# Antibody recognition of an archaeal nascent polypeptide-associated complex protein

The target was the archaeal nascent polypeptide-associated complex protein: MMPGIDPKKMQALMKQMGIKQEEIDAIRVIIEKEDENIVIENPSVIKVNMSGSESWQITGDSKIEEKGISTEDISIVMEKTGVSEGEARKALEDSKGDLSEAIMGLSEE

The starting antibody Fv, numbered sequentially along each chain, was: VH: QVQLVQSGAEVKKPGASVKVSCKAFGYTFTSHRIHWVRQAPGQGLEWVGWINPKNGGTNYAQKFQGRVTMTRDTSISTAYMELSRLRSDDTAVYYCAREYKPFGALDIWGQGTMVTVSS VL: DIQMTQSPSSVSASVGDRVTIACRASESIYFFLNWYQQRPGKAPQLLIYAANRLQSGVPSRFSGSGSGTDFTLTINSLQPEDFATYYCQQSLKLPLTFGGGTKLEIK

All structures were predicted, and each substitution's effect was judged from a computed interface score rather than measured.

## The CDR-H1, CDR-H3 and CDR-L1 loops

The first mutant carried VH His32Ser in CDR-H1. The starting design, which served as the template, had no reliable placement on the target, so the histidine's partners were unknown. The score was essentially unchanged. The smaller side chain left the placement uncertain and was not kept.

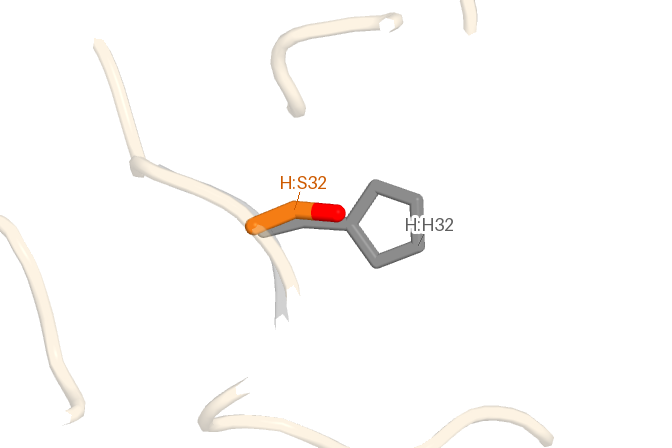
VH His32Ser is shown with the old side chain (gray) overlaid on the pose of the new (orange), and no target residue (blue in other close-ups) near enough to draw. Each close-up shows one of several predicted models, with close polar atoms joined by dashes; a bond that most other predictions lack is treated as absent in the text.

VH Tyr100Asn replaced a CDR-H3 aromatic ring, also without known partners, with a small amide. This mutant scored level with the template. No dependable binding mode emerged.

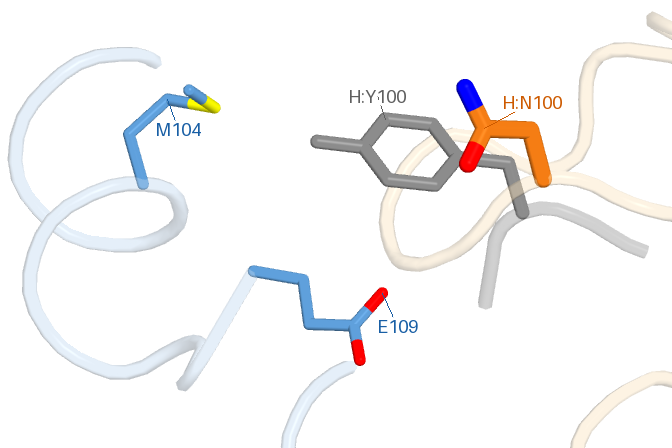
VH Tyr100Asn is shown with target Met104 and Glu109.

In CDR-L1, VL Phe32Glu exchanged a ring of undefined contacts for a carboxylate. The substitution was expected to hurt. Lost hydrophobic surface or repulsion from an acidic target could have been responsible, but the complex was too uncertain to tell.

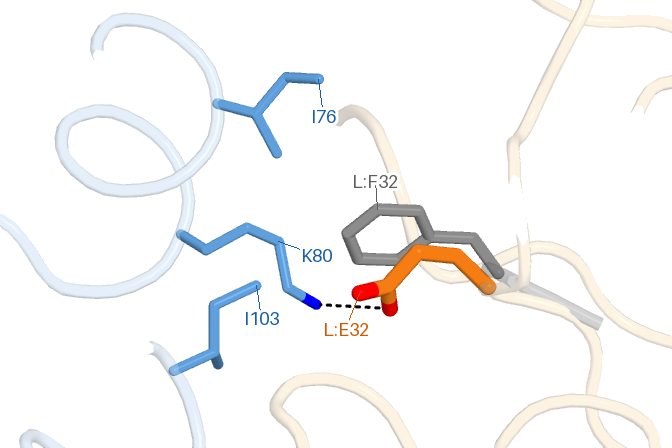
VL Phe32Glu is shown with target Ile76, Lys80 and Ile103.

VH Tyr100Asn was next paired with VL Phe32His, neither original residue having established contacts. The pair was inferior by the score and gave no trustworthy pose. Because the VH substitution alone had been neutral, suspicion fell on the more polar ring in VL.

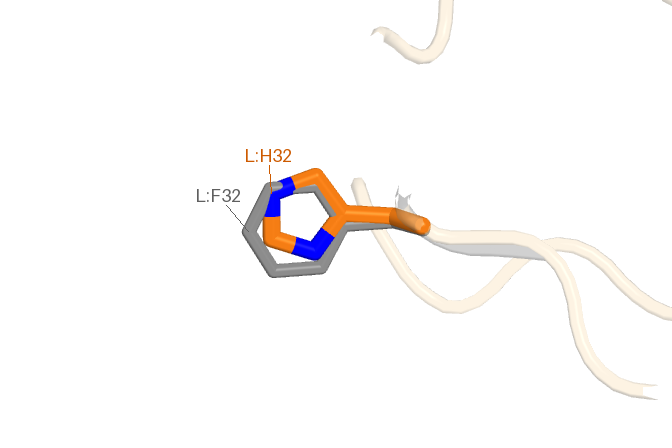
VL Phe32His is shown with the template overlaid on the mutant's pose and no target residue in range.

VL Phe31Leu put an aliphatic side chain in place of the neighboring ring, whose partners were equally unclear. It made no appreciable difference to the score. The pose stayed unresolved, although the result suggested that aromaticity was dispensable here in this template.

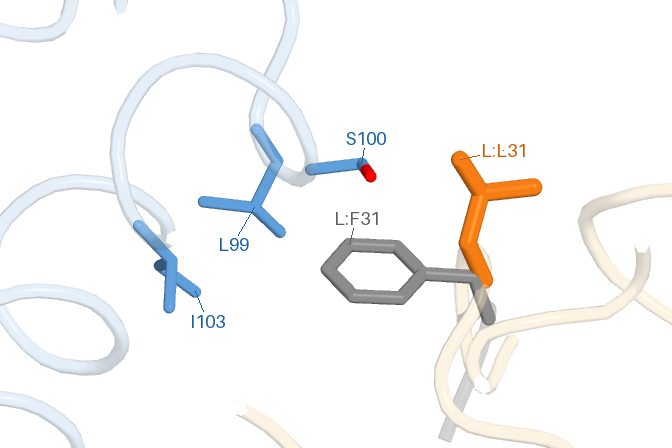
VL Phe31Leu is shown with target Leu99, Ser100 and Ile103.

VH Lys101His replaced a CDR-H3 cation that had no assignable partner. Mutant and template scored alike, and the shorter, largely neutral side chain did not settle the antibody's position.

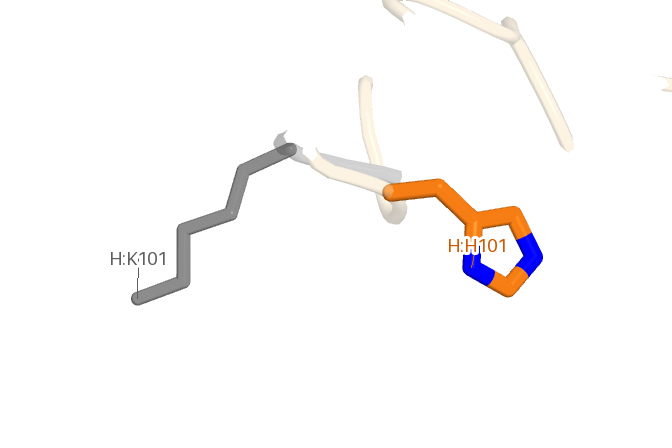
VH Lys101His is shown with no target residue close enough to draw.

VL Tyr30Val and VL Phe31Arg together removed adjacent rings of unknown role. The mutant scored below the template. Without a credible pose or either substitution tested alone, the loss could not be apportioned.

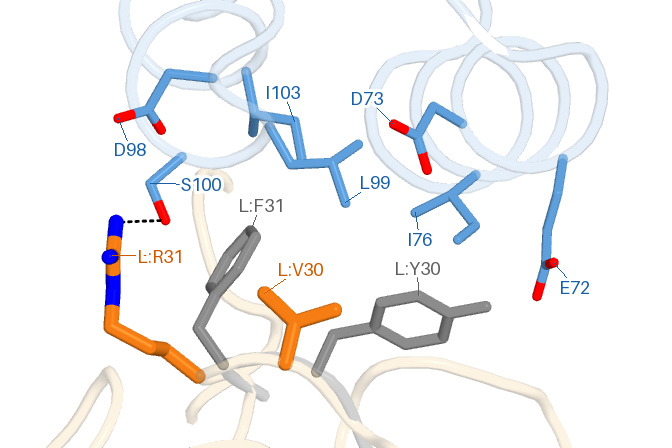
VL Tyr30Val and VL Phe31Arg are shown with target residues including Glu72, Asp73, Ile76 and Leu99.

Another mutant combined VL Phe31Tyr with VL Phe32Asn, again at positions without defined contacts. It proved inferior by the score, and its placement remained doubtful. Every mutant that had lost VL Phe32 had now declined, which implicated that ring without clearing the new tyrosine.

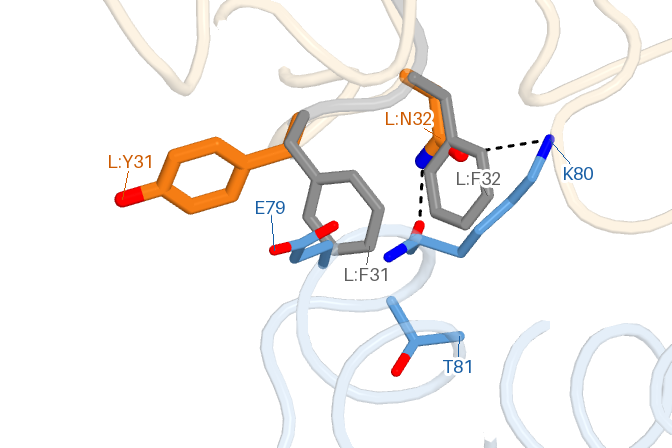
VL Phe31Tyr and VL Phe32Asn are shown near target Glu79, Lys80 and Thr81, with the template overlaid on the mutant's pose.

VH Tyr100Arg introduced a positive charge where the tyrosine's surroundings were still undetermined. It was expected neither to help nor to hurt. No firm contacts appeared, and the tolerance of both asparagine and arginine suggested that this side chain contributed little.

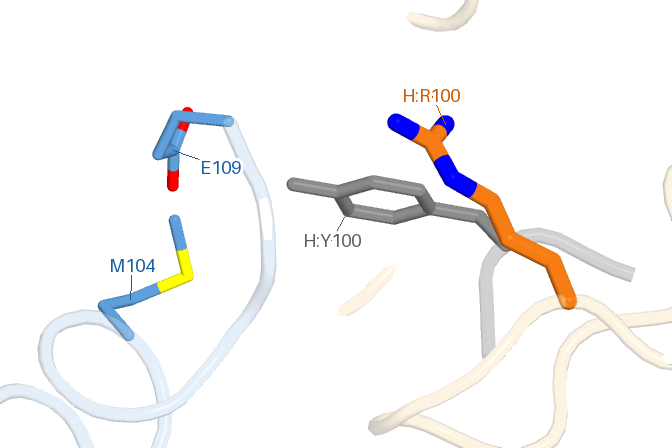
VH Tyr100Arg is shown with target Met104 and Glu109.

VH Lys101Ser shortened the adjacent lysine, likewise without a known partner. The score stayed about level, and the starting design remained the template. As with histidine, removing the charge neither carried an evident cost nor resolved the pose.

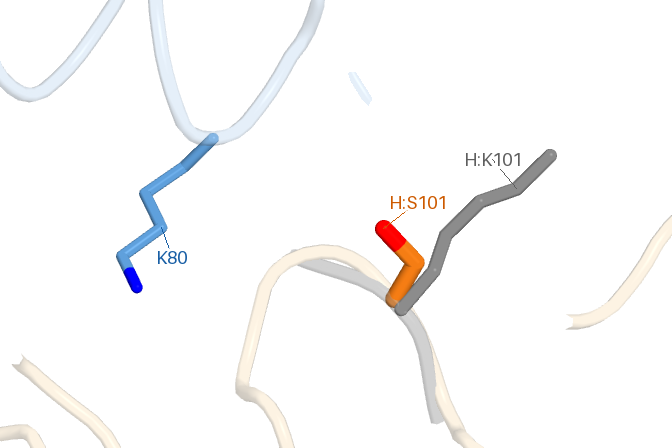
VH Lys101Ser is shown with target Lys80.

## The CDR-H3 tip and the CDR2 loops

VH Pro102Ser in CDR-H3 was combined with VL Gln55Leu in CDR-L2; neither original residue had identifiable contacts. The mutant scored above the template and replaced it. A defined pose now appeared, in which VH Ser102 hydrogen-bonded to target Ser107 while VL Leu55 made no persistent contact. Serine supplies a hydroxyl and frees the backbone from proline's constraint, a plausible source of the gain, although neither substitution was tested alone.

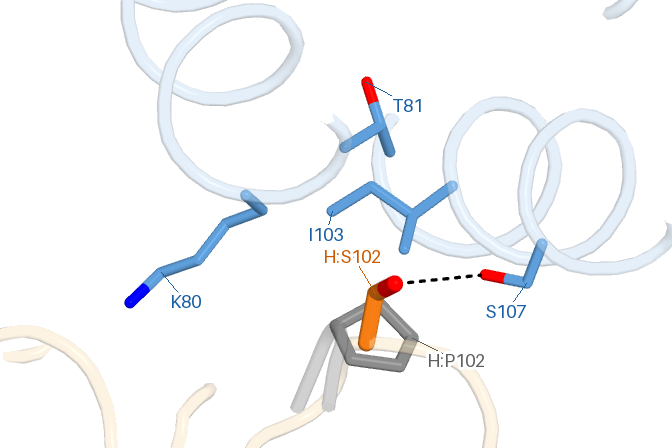
VH Pro102Ser is shown with target Lys80, Thr81, Ile103 and Ser107.

VH Phe103Leu altered a residue that rested against target Ser100, Ile103 and Met104. The substitution was expected to help and was carried forward. Leucine retained the contacts with target Ile103 and Met104, and VL Phe32 gained one with target Leu99. Packing was lost between VH Lys101 and target Ser107, and between VL Tyr49 and target Met104. The smaller hydrophobic side chain may have let the loops settle more comfortably against this helix.

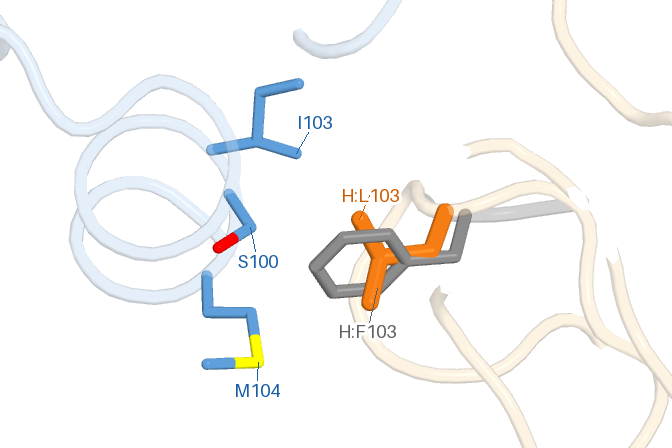
VH Phe103Leu is shown with target Ser100, Ile103 and Met104.

In CDR-H2, VH Lys54Asn replaced a lysine that had no consistent contact with the target. The mutant scored far below the template and could no longer be placed reliably. The template's contacts did not explain this, although attraction to the target's acidic C terminus may have been lost.

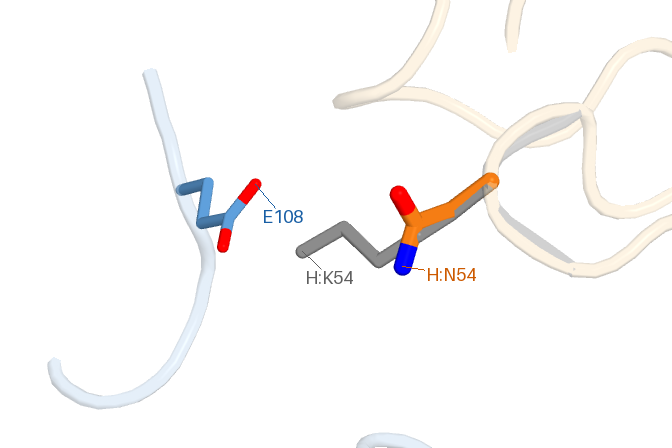
VH Lys54Asn is overlaid on the template's pose beside target Glu108.

VL Arg53Tyr changed a CDR-L2 residue that hydrogen-bonded to target Ser100 and formed a salt bridge with target Glu101. The result was markedly inferior by the score. The pose became uncertain, probably because a neutral phenol could not replace the guanidinium group's charge pairing.

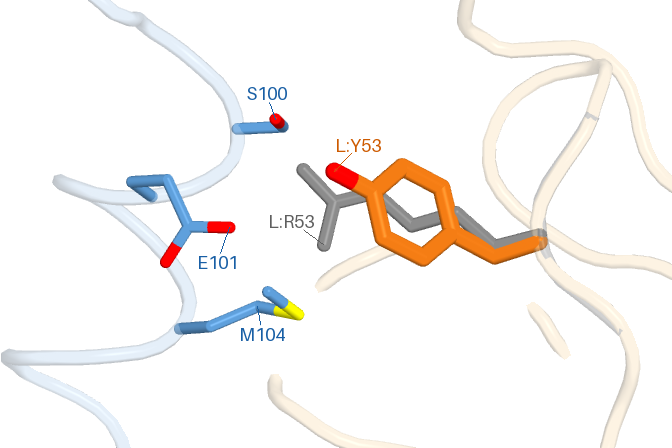
VL Arg53Tyr is overlaid on the template's pose with target Ser100, Glu101 and Met104.

## CDR-H1 and the VL loops along the target's Glu72–Lys80 segment

VH Ser31Lys was paired with VL Leu92Gln. The serine had only grazed target Glu108 and Glu109, while the leucine's backbone hydrogen-bonded to target Lys80. Together the substitutions were expected to hurt. The antibody adopted a different pose, with VH Lys31 brushing target Glu66 and VL Gln92 brushing target Met104. These slight contacts apparently made a poor exchange, but neither substitution could be singled out.

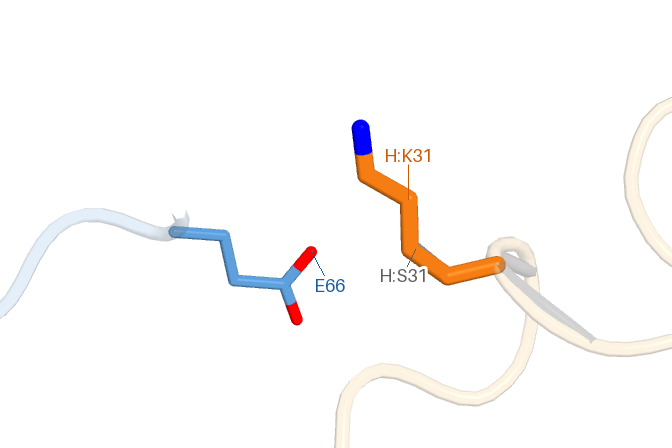
VH Ser31Lys is shown near target Glu66, with the template overlaid on the mutant's pose.

VL Tyr30Arg replaced a tyrosine that hydrogen-bonded to target Glu72 and lay against target Ile76. This mutant scored far above the template and succeeded it. The arginine formed salt bridges with target Glu72 and Asp73, and VH His32 gained packing against target Glu109. A long, positive side chain probably suited the adjacent carboxylates well enough to outweigh the ring's lost packing.

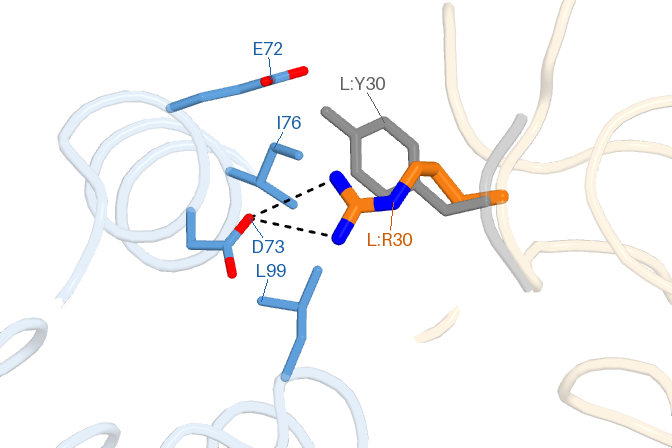
VL Tyr30Arg is shown with target Glu72, Asp73, Ile76 and Leu99.

In CDR-L3, VL Leu96Tyr enlarged a residue that had no lasting contact with the target. The score hardly moved, and the template was retained. The tyrosine hydrogen-bonded to target Lys80 and VL Leu92 met target Ile76, but VH His32 lost its packing against target Glu109. The gains and the loss may have offset each other.

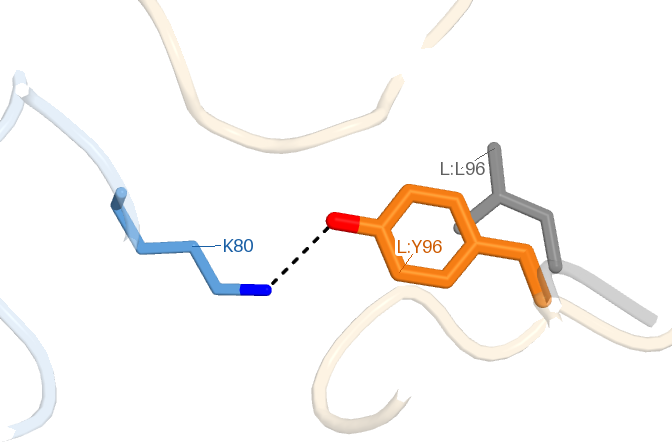
VL Leu96Tyr is shown with target Lys80.

VL Arg30Asn was combined with VL Phe32Leu. The arginine had paired with target Glu72 and Asp73, and the ring had nestled among target Ile76, Lys80, Leu99 and Ile103. The mutant was greatly inferior by the score. In a shifted pose, VL Asn30 lay against target Leu99, and VL Leu32 only skimmed target Lys80 and Ser100. VL Phe31 lost its packing with target Leu99 and Ser100, and VL Arg53 its hydrogen bond to that serine. Removing charge and bulk together probably unseated CDR-L1, though their shares were not separated.

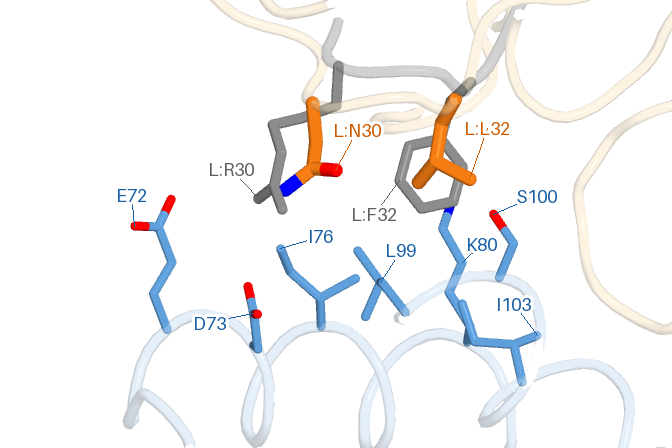
VL Arg30Asn and VL Phe32Leu are shown with target residues including Glu72, Asp73, Lys80, Leu99 and Ser100.

## The interface as a whole

The best design carried VH Pro102Ser, VH Phe103Leu, VL Tyr30Arg and VL Gln55Leu. It scored far above the starting design, and its interface was predicted with moderate confidence.

Its sequences were: VH: QVQLVQSGAEVKKPGASVKVSCKAFGYTFTSHRIHWVRQAPGQGLEWVGWINPKNGGTNYAQKFQGRVTMTRDTSISTAYMELSRLRSDDTAVYYCAREYKSLGALDIWGQGTMVTVSS VL: DIQMTQSPSSVSASVGDRVTIACRASESIRFFLNWYQQRPGKAPQLLIYAANRLLSGVPSRFSGSGSGTDFTLTINSLQPEDFATYYCQQSLKLPLTFGGGTKLEIK

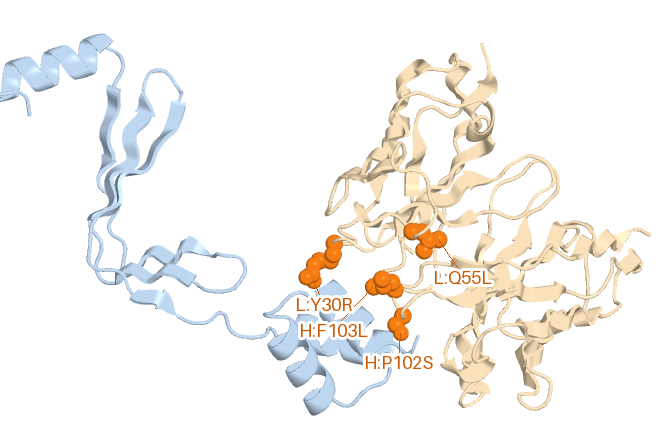
The final complex is shown with the target in pale blue, the antibody in pale orange and the substituted side chains as orange spheres.

The predictions favored a hydrophobic center bordered by positive charge. At the center, VL Phe31, VL Phe32 and VH Leu103 covered the helical surface around target Ile76, Leu99, Ile103 and Met104. Leucine was preferred to phenylalanine at VH position 103, whereas every mutant lacking VL Phe32 scored lower, though most carried a second substitution.

At the border, VL Arg30 paired with target Glu72 and Asp73, and VL Arg53 with target Glu101. In the final model VH Lys54 also reached target Glu108, a possible clue to its earlier sensitivity. Hydrogen bonds completed the site: the small, polar VH Ser102 engaged target Ser107, CDR-H1 held target Glu108 and Glu109, and the CDR-L3 backbone met target Lys80.

For this target, the predictions thus favored long cationic side chains at VL positions 30 and 53 and VH position 54, phenylalanine at VL position 32, and serine followed by leucine at the CDR-H3 tip. They argued against neutralizing those charges or replacing the central ring with a smaller or polar group, and an added hydrogen bond did not by itself guarantee a better design.